Biochemist: Which surface of this Carnobacteriaceae arsenate reductase does the nanobody cover? These are the starting sequences, with the nanobody numbered sequentially rather than by an antibody scheme.

Target: MLVYYGHPTCTTCKRAEKWLDVNNIAYDWKNIKEETPSKELLTQLLENETVTKRRLFNTSGNLYKELGLKDKLDDLTTEEAVAYLINDGMLIRRPFVTNGKEVTVGFKEDQFSEIWG

Nanobody: QVQLVESGGGPVEAGGSLRLSCAASGRTYDIRMMAWFRQAPGKEREFLSVLGRYSTRPSIADSVKGRFTMSRDPAKITVYLQMNGLKPEDTAVYYCAAARTSYRSGEVTPSYFDDWGQGTQVTVSS

Predicted starting complex, target first:
């Protein structure tokens, strides 16, 4: 069972959700503003370098800019970065999709086909 | 939270038609699928139909296939159950349900659904 973290205002999310439905792939939808991926999963992603900090953060978002994270991001420890992300899920790049082991952030159709298809 | 309100039930003669509506309010973007169930006196809830958020073709239970159809208002999170050729055996309380989990093939059970309406009574007289 996939867990899907998205947001109603996210146009990329609409494309990903439609792709999953058309391909008959079930997912549990969660609003990322209200629920984030676990601290443990986010920590693993960054420690294992599965996803870079820049890719995991919603770097185009207003909150990211307001917090001045562009100037800080490279200097954050994994613990500091995860603390930001769990404190406000709008800092996480959407959609965030996982089965507990594998993860995608954002939407690219070929990536979705390889990992979720 | 999602609130669901059914309407359109009531008495109808055998062979007649009814159209049930279910209006959703609250966190409607969370909804991934909506379904119709019914419960006759002394029986368990019976699955009738389900429609996914981005789907245009409902899955319909064999017991009512050809007589019942499900549809959605494209502008709103409102689903309909069109019931034709009604029989006394269709007498039941009809429930609308919504889930945050998207549609899966196979058996659709009440446990998949997070939110339920209060139900609307349909009574089919002979």
């Amino acid at each position: 069972m996939l867990v899907y973290y998205g947001h109603p205002t996210c146009t990329t999310c609409k494309r990903a959700e439609k792709w999953l439905d058309v391909n008959n792939i079930a997912y549990d939808w969660k609003n990322i503003k209200e629920e984030t991926p676990s601290k443990e999963l986010l920590t693993q992603l960054l420690e294992n370098e599965t996803v870079t900090k820049r890719r995991l953060f919603n770097t185009s978002g207003n909150l990211y800019k307001e917090l001045g994270l562009k100037d800080k991001l490279d200097d954050l420890t994994t613990e500091e970065a995860v603390a930001y992300l769990i404190n406000d899920g709008m800092l996480i790049r959407r959609p965030f999709v996982t089965n507990g082991k594998e993860v995608t952030v954002g939407f690219k159709e070929d990536q979705f086909s390889e990992i979720w298809g | 939270q999602v609130q669901l309100v059914e309407s359109g039930g009531g008495p109808v003669e055998a062979g007649g038609s009814l159209r049930l509506s279910c209006a959703a309010s609250g966190r409607t973007y969370d909804i991934r699928m909506m379904a119709w169930f019914r419960q006759a006196p002394g029986k368990e809830r019976e699955f009738l139909s389900v429609l996914g958020r981005y789907s245009t073709r409902p899955s319909i239970a064999d017991s009512v296939k050809g007589r019942f159809t499900m549809s959605r208002d494209p502008a709103k999170i409102t689903v309909y159950l069109q019931m034709n050729g009604l029989k006394p055996e269709d007498t039941a309380v009809y429930y609308c349900a919504a889930a945050r989990t998207s549609y899966r093939s196979g058996e659709v059970t009440p446990s998949y659904f997070d939110d339920w309406g209060q139900g609307t009574q349909v009574t089919v007289s002979s």

Structural biologist: It covers a helix bearing Glu17, Lys18 and Asp21, a strand running through Tyr27, Asp28 and Trp29, and nearby loops. All structures and binding changes here are computed, not measured. Each variant is compared with the template, the best design so far. Swaps are always in the nanobody, and the partners I name are the target's.

Biochemist: What does serine 105 to tyrosine do, in CDR3?

Structural biologist: The serine has no stable partner. This variant ranks lower. It cannot be placed reliably on the target, so the cause is unclear.

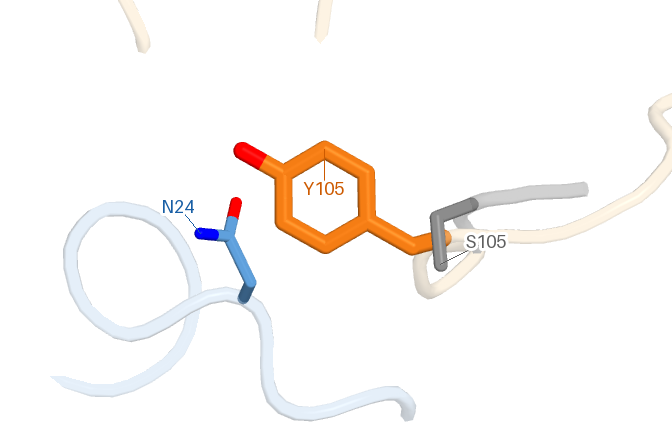
Serine 105 to tyrosine near target Asn24, with the old side chain gray, the new one orange and target residues blue. Each close-up shows one of several predicted models, with close polar atoms joined by dashes; the discussion ignores those that don't recur across predictions.

Biochemist: And serine 102 to alanine with glycine 106 to serine, in the same loop?

Structural biologist: Ser102 lies against Tyr27 and hydrogen-bonds to its backbone through both main chain and hydroxyl; Gly106 has no lasting contact. Predicted binding is stronger, making this the template. Ala102 keeps the packing and main-chain bond, Ser106 stays unengaged, and nanobody Arg32 loses its hydrogen bond to Tyr27. The hydroxyl seems dispensable, but the contacts don't explain the gain.

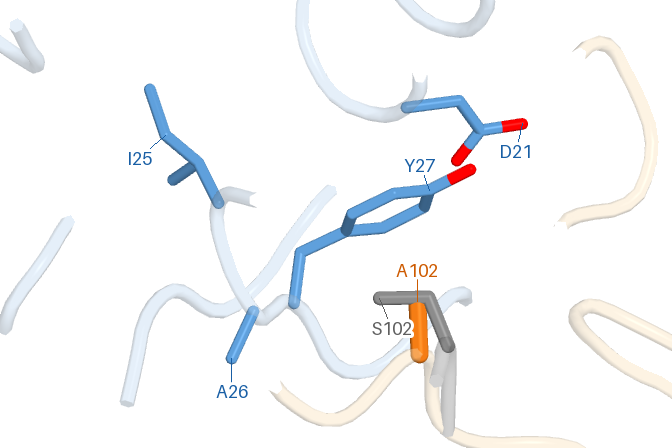
Serine 102 to alanine, with target Asp21, Ile25, Ala26 and Tyr27.

Biochemist: What about serine 105 to tyrosine on this template?

Structural biologist: The serine still lacks a partner. Here the swap is predicted to be advantageous, and it stays. Tyr105 gains a backbone hydrogen bond with Asn24. Perhaps the swaps at 102 and 106 alter how the loop sits, letting the same residue fare differently.

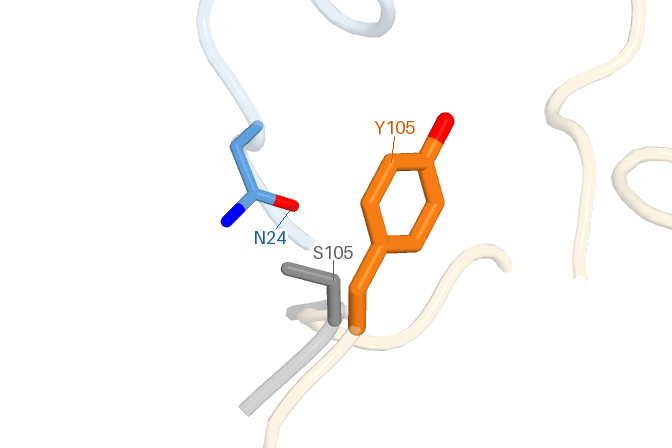
Serine 105 to tyrosine beside target Asn24.

Biochemist: In CDR2, how does tyrosine 54 to aspartate fare?

Structural biologist: The tyrosine rests on Glu17, Lys18 and Asp21, hydrogen-bonding to both acids. Predicted binding is much weaker, and no dependable complex emerges. Aspartate probably gives up the ring's broad contact while bringing negative charge near two carboxylates.

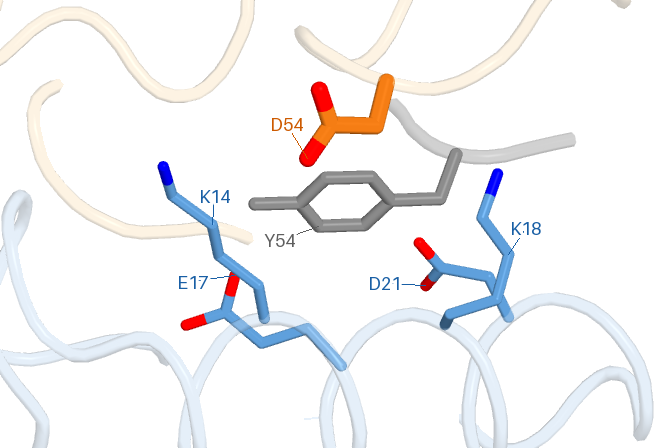
Tyrosine 54 to aspartate, with target Lys14, Glu17, Lys18 and Asp21.

Biochemist: Arginine 32 to alanine, in CDR1?

Structural biologist: Arg32 forms a salt bridge with Glu17 and leans on Tyr27 and Trp29. The variant is far less likely to bind, by the model, and its position is uncertain. A methyl group presumably can neither pair with the acid nor span the rings.

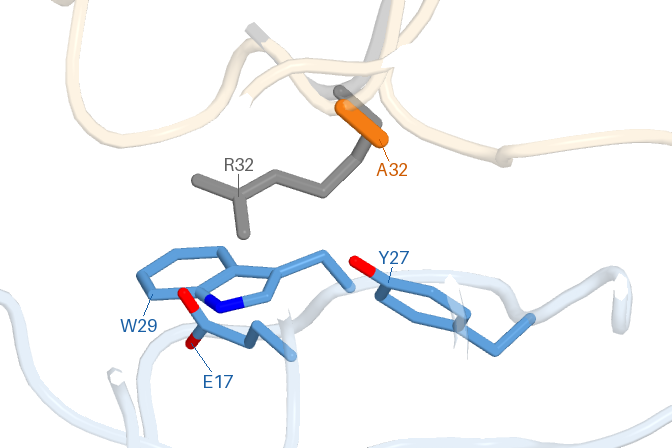
Arginine 32 to alanine, with target Glu17, Tyr27 and Trp29.

Biochemist: What happens with tyrosine 103 to serine?

Structural biologist: This CDR3 tyrosine sits against Met1. The swap is predicted to be very damaging. Serine only grazes Ala26, and nanobody Thr101 loses its packing against Asp28. The large ring may both cover the methionine and steady the loop.

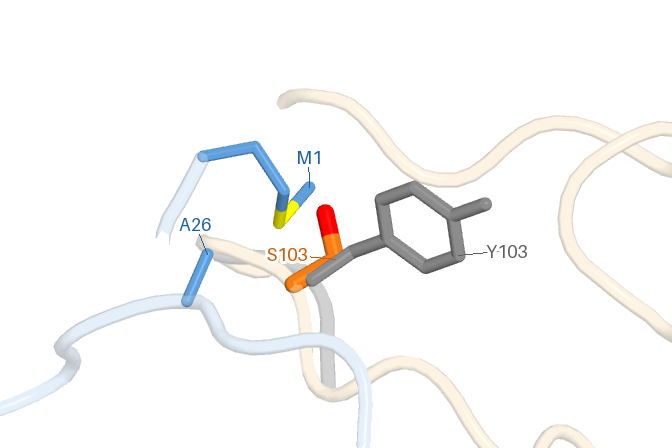
Tyrosine 103 to serine, with target Met1 and Ala26.

Biochemist: And aspartate 30 to threonine with tyrosine 103 to lysine?

Structural biologist: Asp30, in CDR1, touches Trp29, while Tyr103 covers Met1. The pair ranks far lower, without a trustworthy placement. Losing the ring again is a plausible cause, though the threonine could contribute.

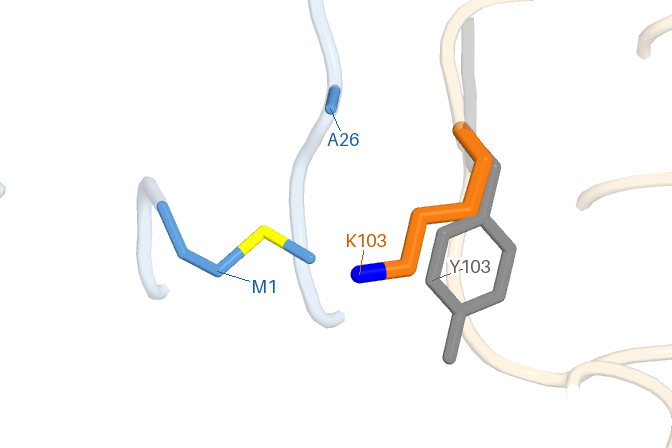
Tyrosine 103 to lysine, with target Met1 and Ala26.

Biochemist: How about tyrosine 29 to glutamine, in CDR1?

Structural biologist: The tyrosine contacts Pro8 and Trp29 and hydrogen-bonds to Glu17. Predicted binding weakens. Glutamine keeps only Pro8, and nanobody Tyr54 also loses its bond to Glu17. A flexible amide seems a poor substitute for a ring beside proline and tryptophan.

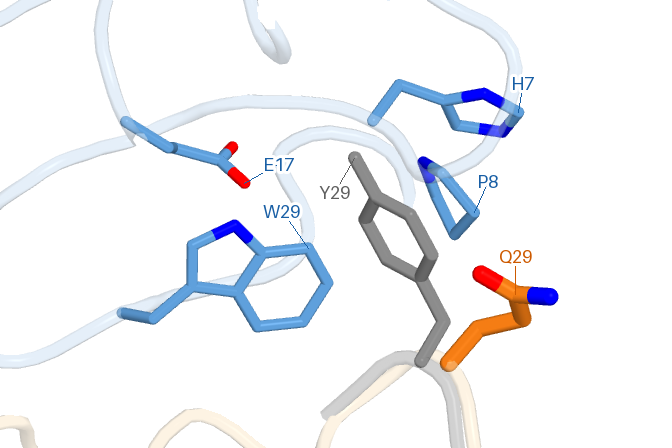
Tyrosine 29 to glutamine, with target His7, Pro8, Glu17 and Trp29.

Biochemist: Tyrosine 29 to arginine, together with arginine 104 to isoleucine?

Structural biologist: Tyr29 has those same partners, and Arg104 in CDR3 just brushes Asn24 and Ala26. The combination is predicted to be very harmful. With no credible arrangement to inspect and two swaps at once, neither can be singled out.

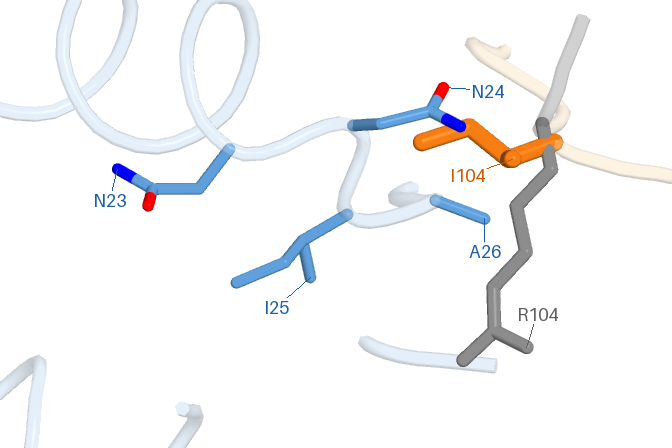
Arginine 104 to isoleucine, overlaid on the template's pose, with target Asn23, Asn24, Ile25 and Ala26.

Biochemist: What of tyrosine 54 to arginine?

Structural biologist: The ring lies along Glu17, Lys18 and Asp21. This variant ranks far lower, and its docking is unresolved. Arginine could in principle pair with the acids, but Lys14 and Lys18 are nearby. Since both charges fare badly, the aromatic surface is probably what matters.

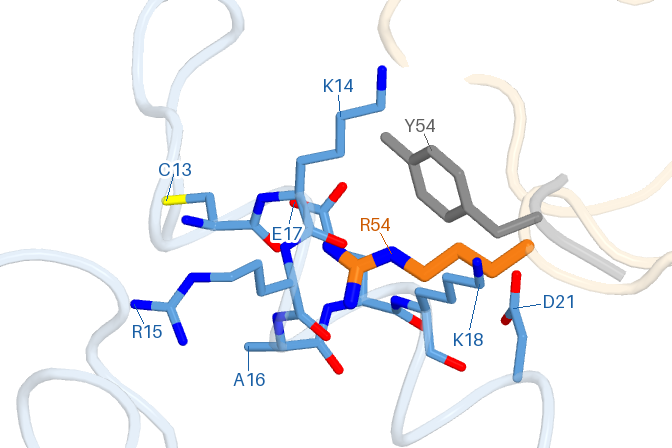
Tyrosine 54 to arginine, overlaid on the template's pose, with target helix residues including Lys14, Glu17, Lys18 and Asp21.

Biochemist: Also in CDR2, glycine 52 to alanine?

Structural biologist: The glycine makes only glancing contact with Asp21. Alanine is predicted to be helpful and joins the template. Its methyl nestles against Asp21, likely filling a small gap. Nanobody Tyr54 loses its hydrogen bond to Glu17, so that bond appears inessential.

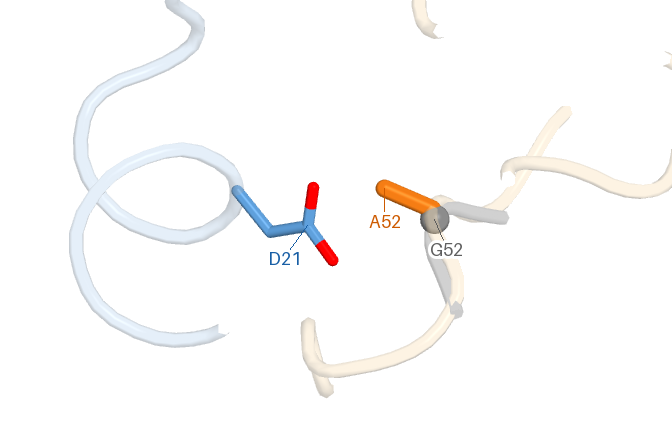
Glycine 52 to alanine beside target Asp21.

Biochemist: What does alanine 102 to glutamate do?

Structural biologist: Ala102 sits against Tyr27, paired with it backbone to backbone. Predicted binding becomes much weaker, with no well-defined complex. A longer, acidic side chain may crowd this spot and repel Asp21.

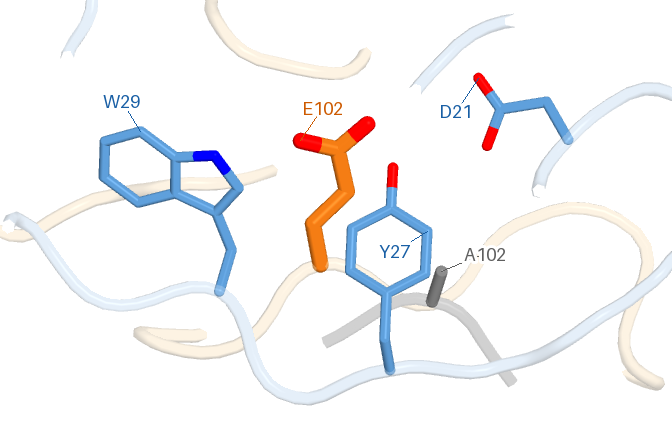
Alanine 102 to glutamate, with target Asp21, Tyr27 and Trp29.

Biochemist: And tyrosine 29 to valine?

Structural biologist: The tyrosine still reaches Pro8, Trp29 and Glu17. With valine, the nanobody is less likely to bind, by the model. Like glutamine, it retains only Pro8, suggesting that hydrophobicity cannot replace the ring's reach.

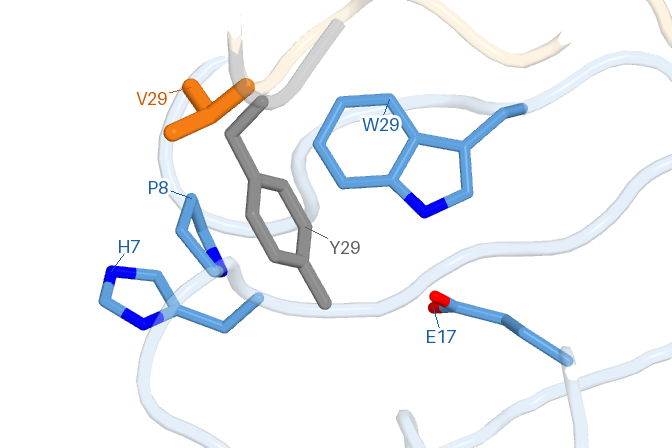
Tyrosine 29 to valine, with target His7, Pro8, Glu17 and Trp29.

Biochemist: In CDR3, threonine 101 to arginine?

Structural biologist: Thr101 touches Met1 and Asp28 and hydrogen-bonds to the latter. The variant ranks higher and becomes the template. Arginine gives up Met1 but lies against Asp28 and forms a salt bridge with it, which probably accounts for the gain.

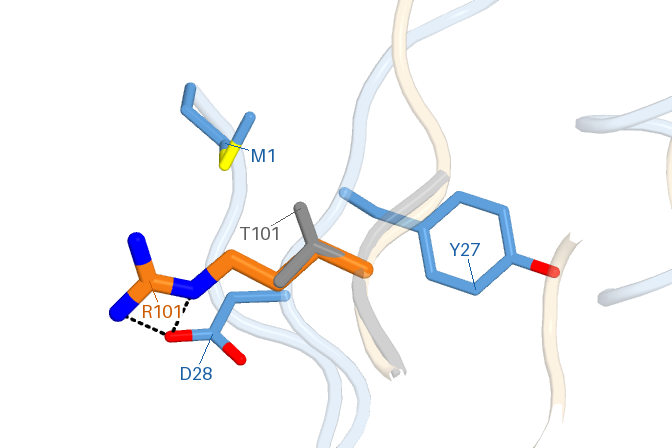
Threonine 101 to arginine, with target Met1, Tyr27 and Asp28.

Biochemist: What about aspartate 30 to glutamate, proline 110 to valine and phenylalanine 113 to methionine together?

Structural biologist: Asp30 now only skims Trp29, and the two CDR3 residues have no persistent partners. Predicted binding is stronger, so all three carry forward. Val110 and Met113 remain unengaged, and Glu30 approaches the like-charged Glu34, normally unfavorable. The contacts offer no explanation, and no single swap can be credited.

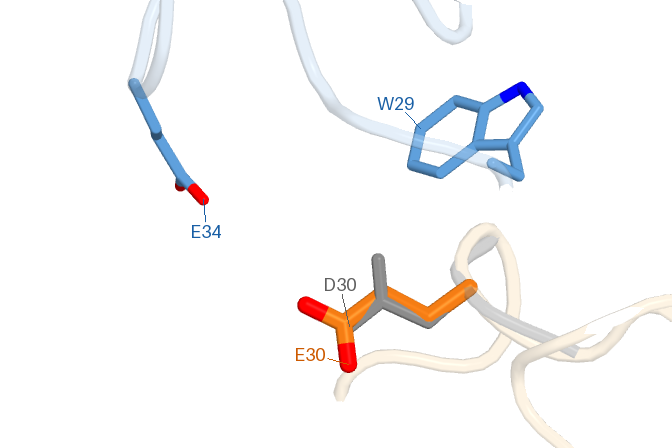
Aspartate 30 to glutamate, with target Trp29 and Glu34.

Biochemist: And arginine 32 to isoleucine, tyrosine 54 to histidine and alanine 102 to glutamine?

Structural biologist: Arg32 engages Glu17, Tyr27 and Trp29; Tyr54 spans Lys14, Glu17, Lys18 and Asp21; Ala102 pairs with Tyr27. The set is predicted to be highly damaging. Ile32 keeps both rings but loses the salt bridge. His54 covers only Lys14 and Glu17, hydrogen-bonding to the latter, and Gln102 adds a hydrogen bond to Asp21. Elsewhere, nanobody Arg53 gains a salt bridge with Glu17, while Tyr29 bonds to Glu34 and Ser55 to Asp21. These additions apparently don't offset the losses, though the swaps' effects are inseparable.

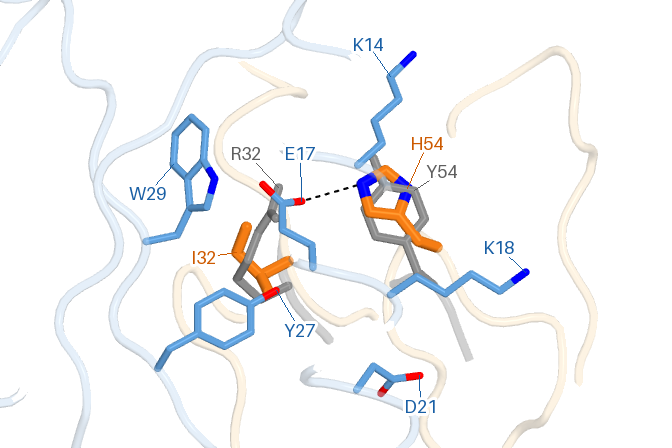
Tyrosine 54 to histidine and arginine 32 to isoleucine, with target Lys14, Glu17, Lys18, Asp21, Tyr27 and Trp29.

Biochemist: How does arginine 101 to histidine fare?

Structural biologist: Arg101 lies against Asp28 in a salt bridge. Histidine ranks lower. It still touches and hydrogen-bonds to Asp28, as threonine does, but is mostly uncharged at neutral pH, which supports the idea that charge gives arginine its advantage.

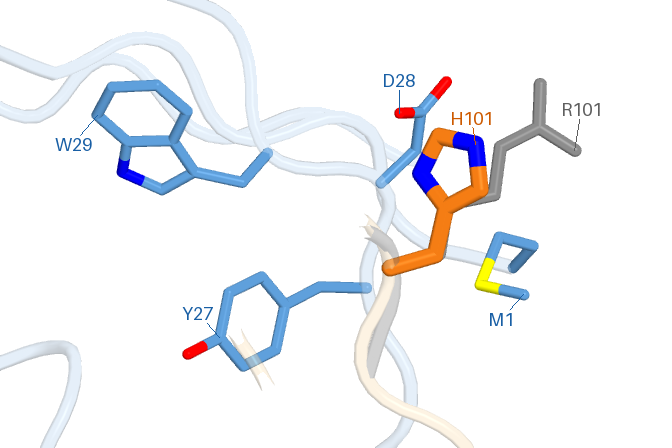
Arginine 101 to histidine, with target Met1, Tyr27, Asp28 and Trp29.

Biochemist: Which design is best overall?

Structural biologist: The template carrying Glu30, Ala52, Arg101, Ala102, Tyr105, Ser106, Val110 and Met113. It ranks far higher than the starting nanobody, and its interface is predicted with confidence.

Final nanobody: QVQLVESGGGPVEAGGSLRLSCAASGRTYEIRMMAWFRQAPGKEREFLSVLARYSTRPSIADSVKGRFTMSRDPAKITVYLQMNGLKPEDTAVYYCAAARRAYRYSEVTVSYMDDWGQGTQVTVSS

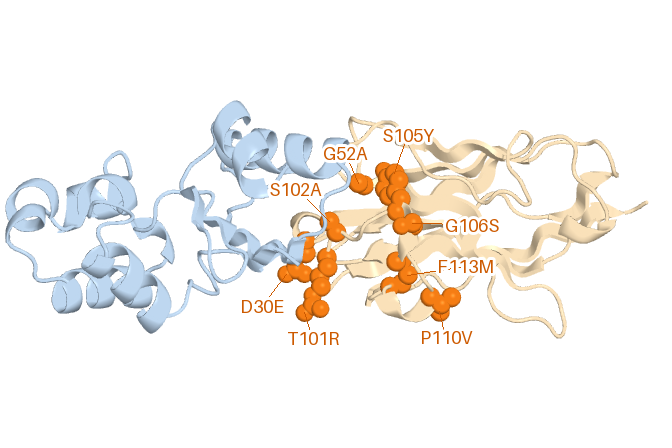
The final complex, with the target pale blue, the nanobody pale orange and side chains that differ from the start as orange spheres.

Biochemist: So what does this target want from a binder?

Structural biologist: The predictions favor arginines facing its acids: nanobody Arg32 at Glu17, where it also lies against Tyr27 and Trp29, and Arg101 at Asp28. Nanobody Arg27 pairs with Glu34 too, though no variant tests it. They also favor tyrosines at nanobody position 29 against Pro8 and Trp29, at 54 along the helix, and at 103 over Met1. Small alanines suit 52, beside Asp21, and 102, where the backbone pairs with Tyr27. Tyrosine at 105, by Asn24, helps only with the swaps at 102 and 106 in place.

The predictions argue against removing those rings or the arginines at 32 and 101, putting either charge at 54, or placing glutamate at 102. Extra polar contacts elsewhere seem a poor trade for these anchors.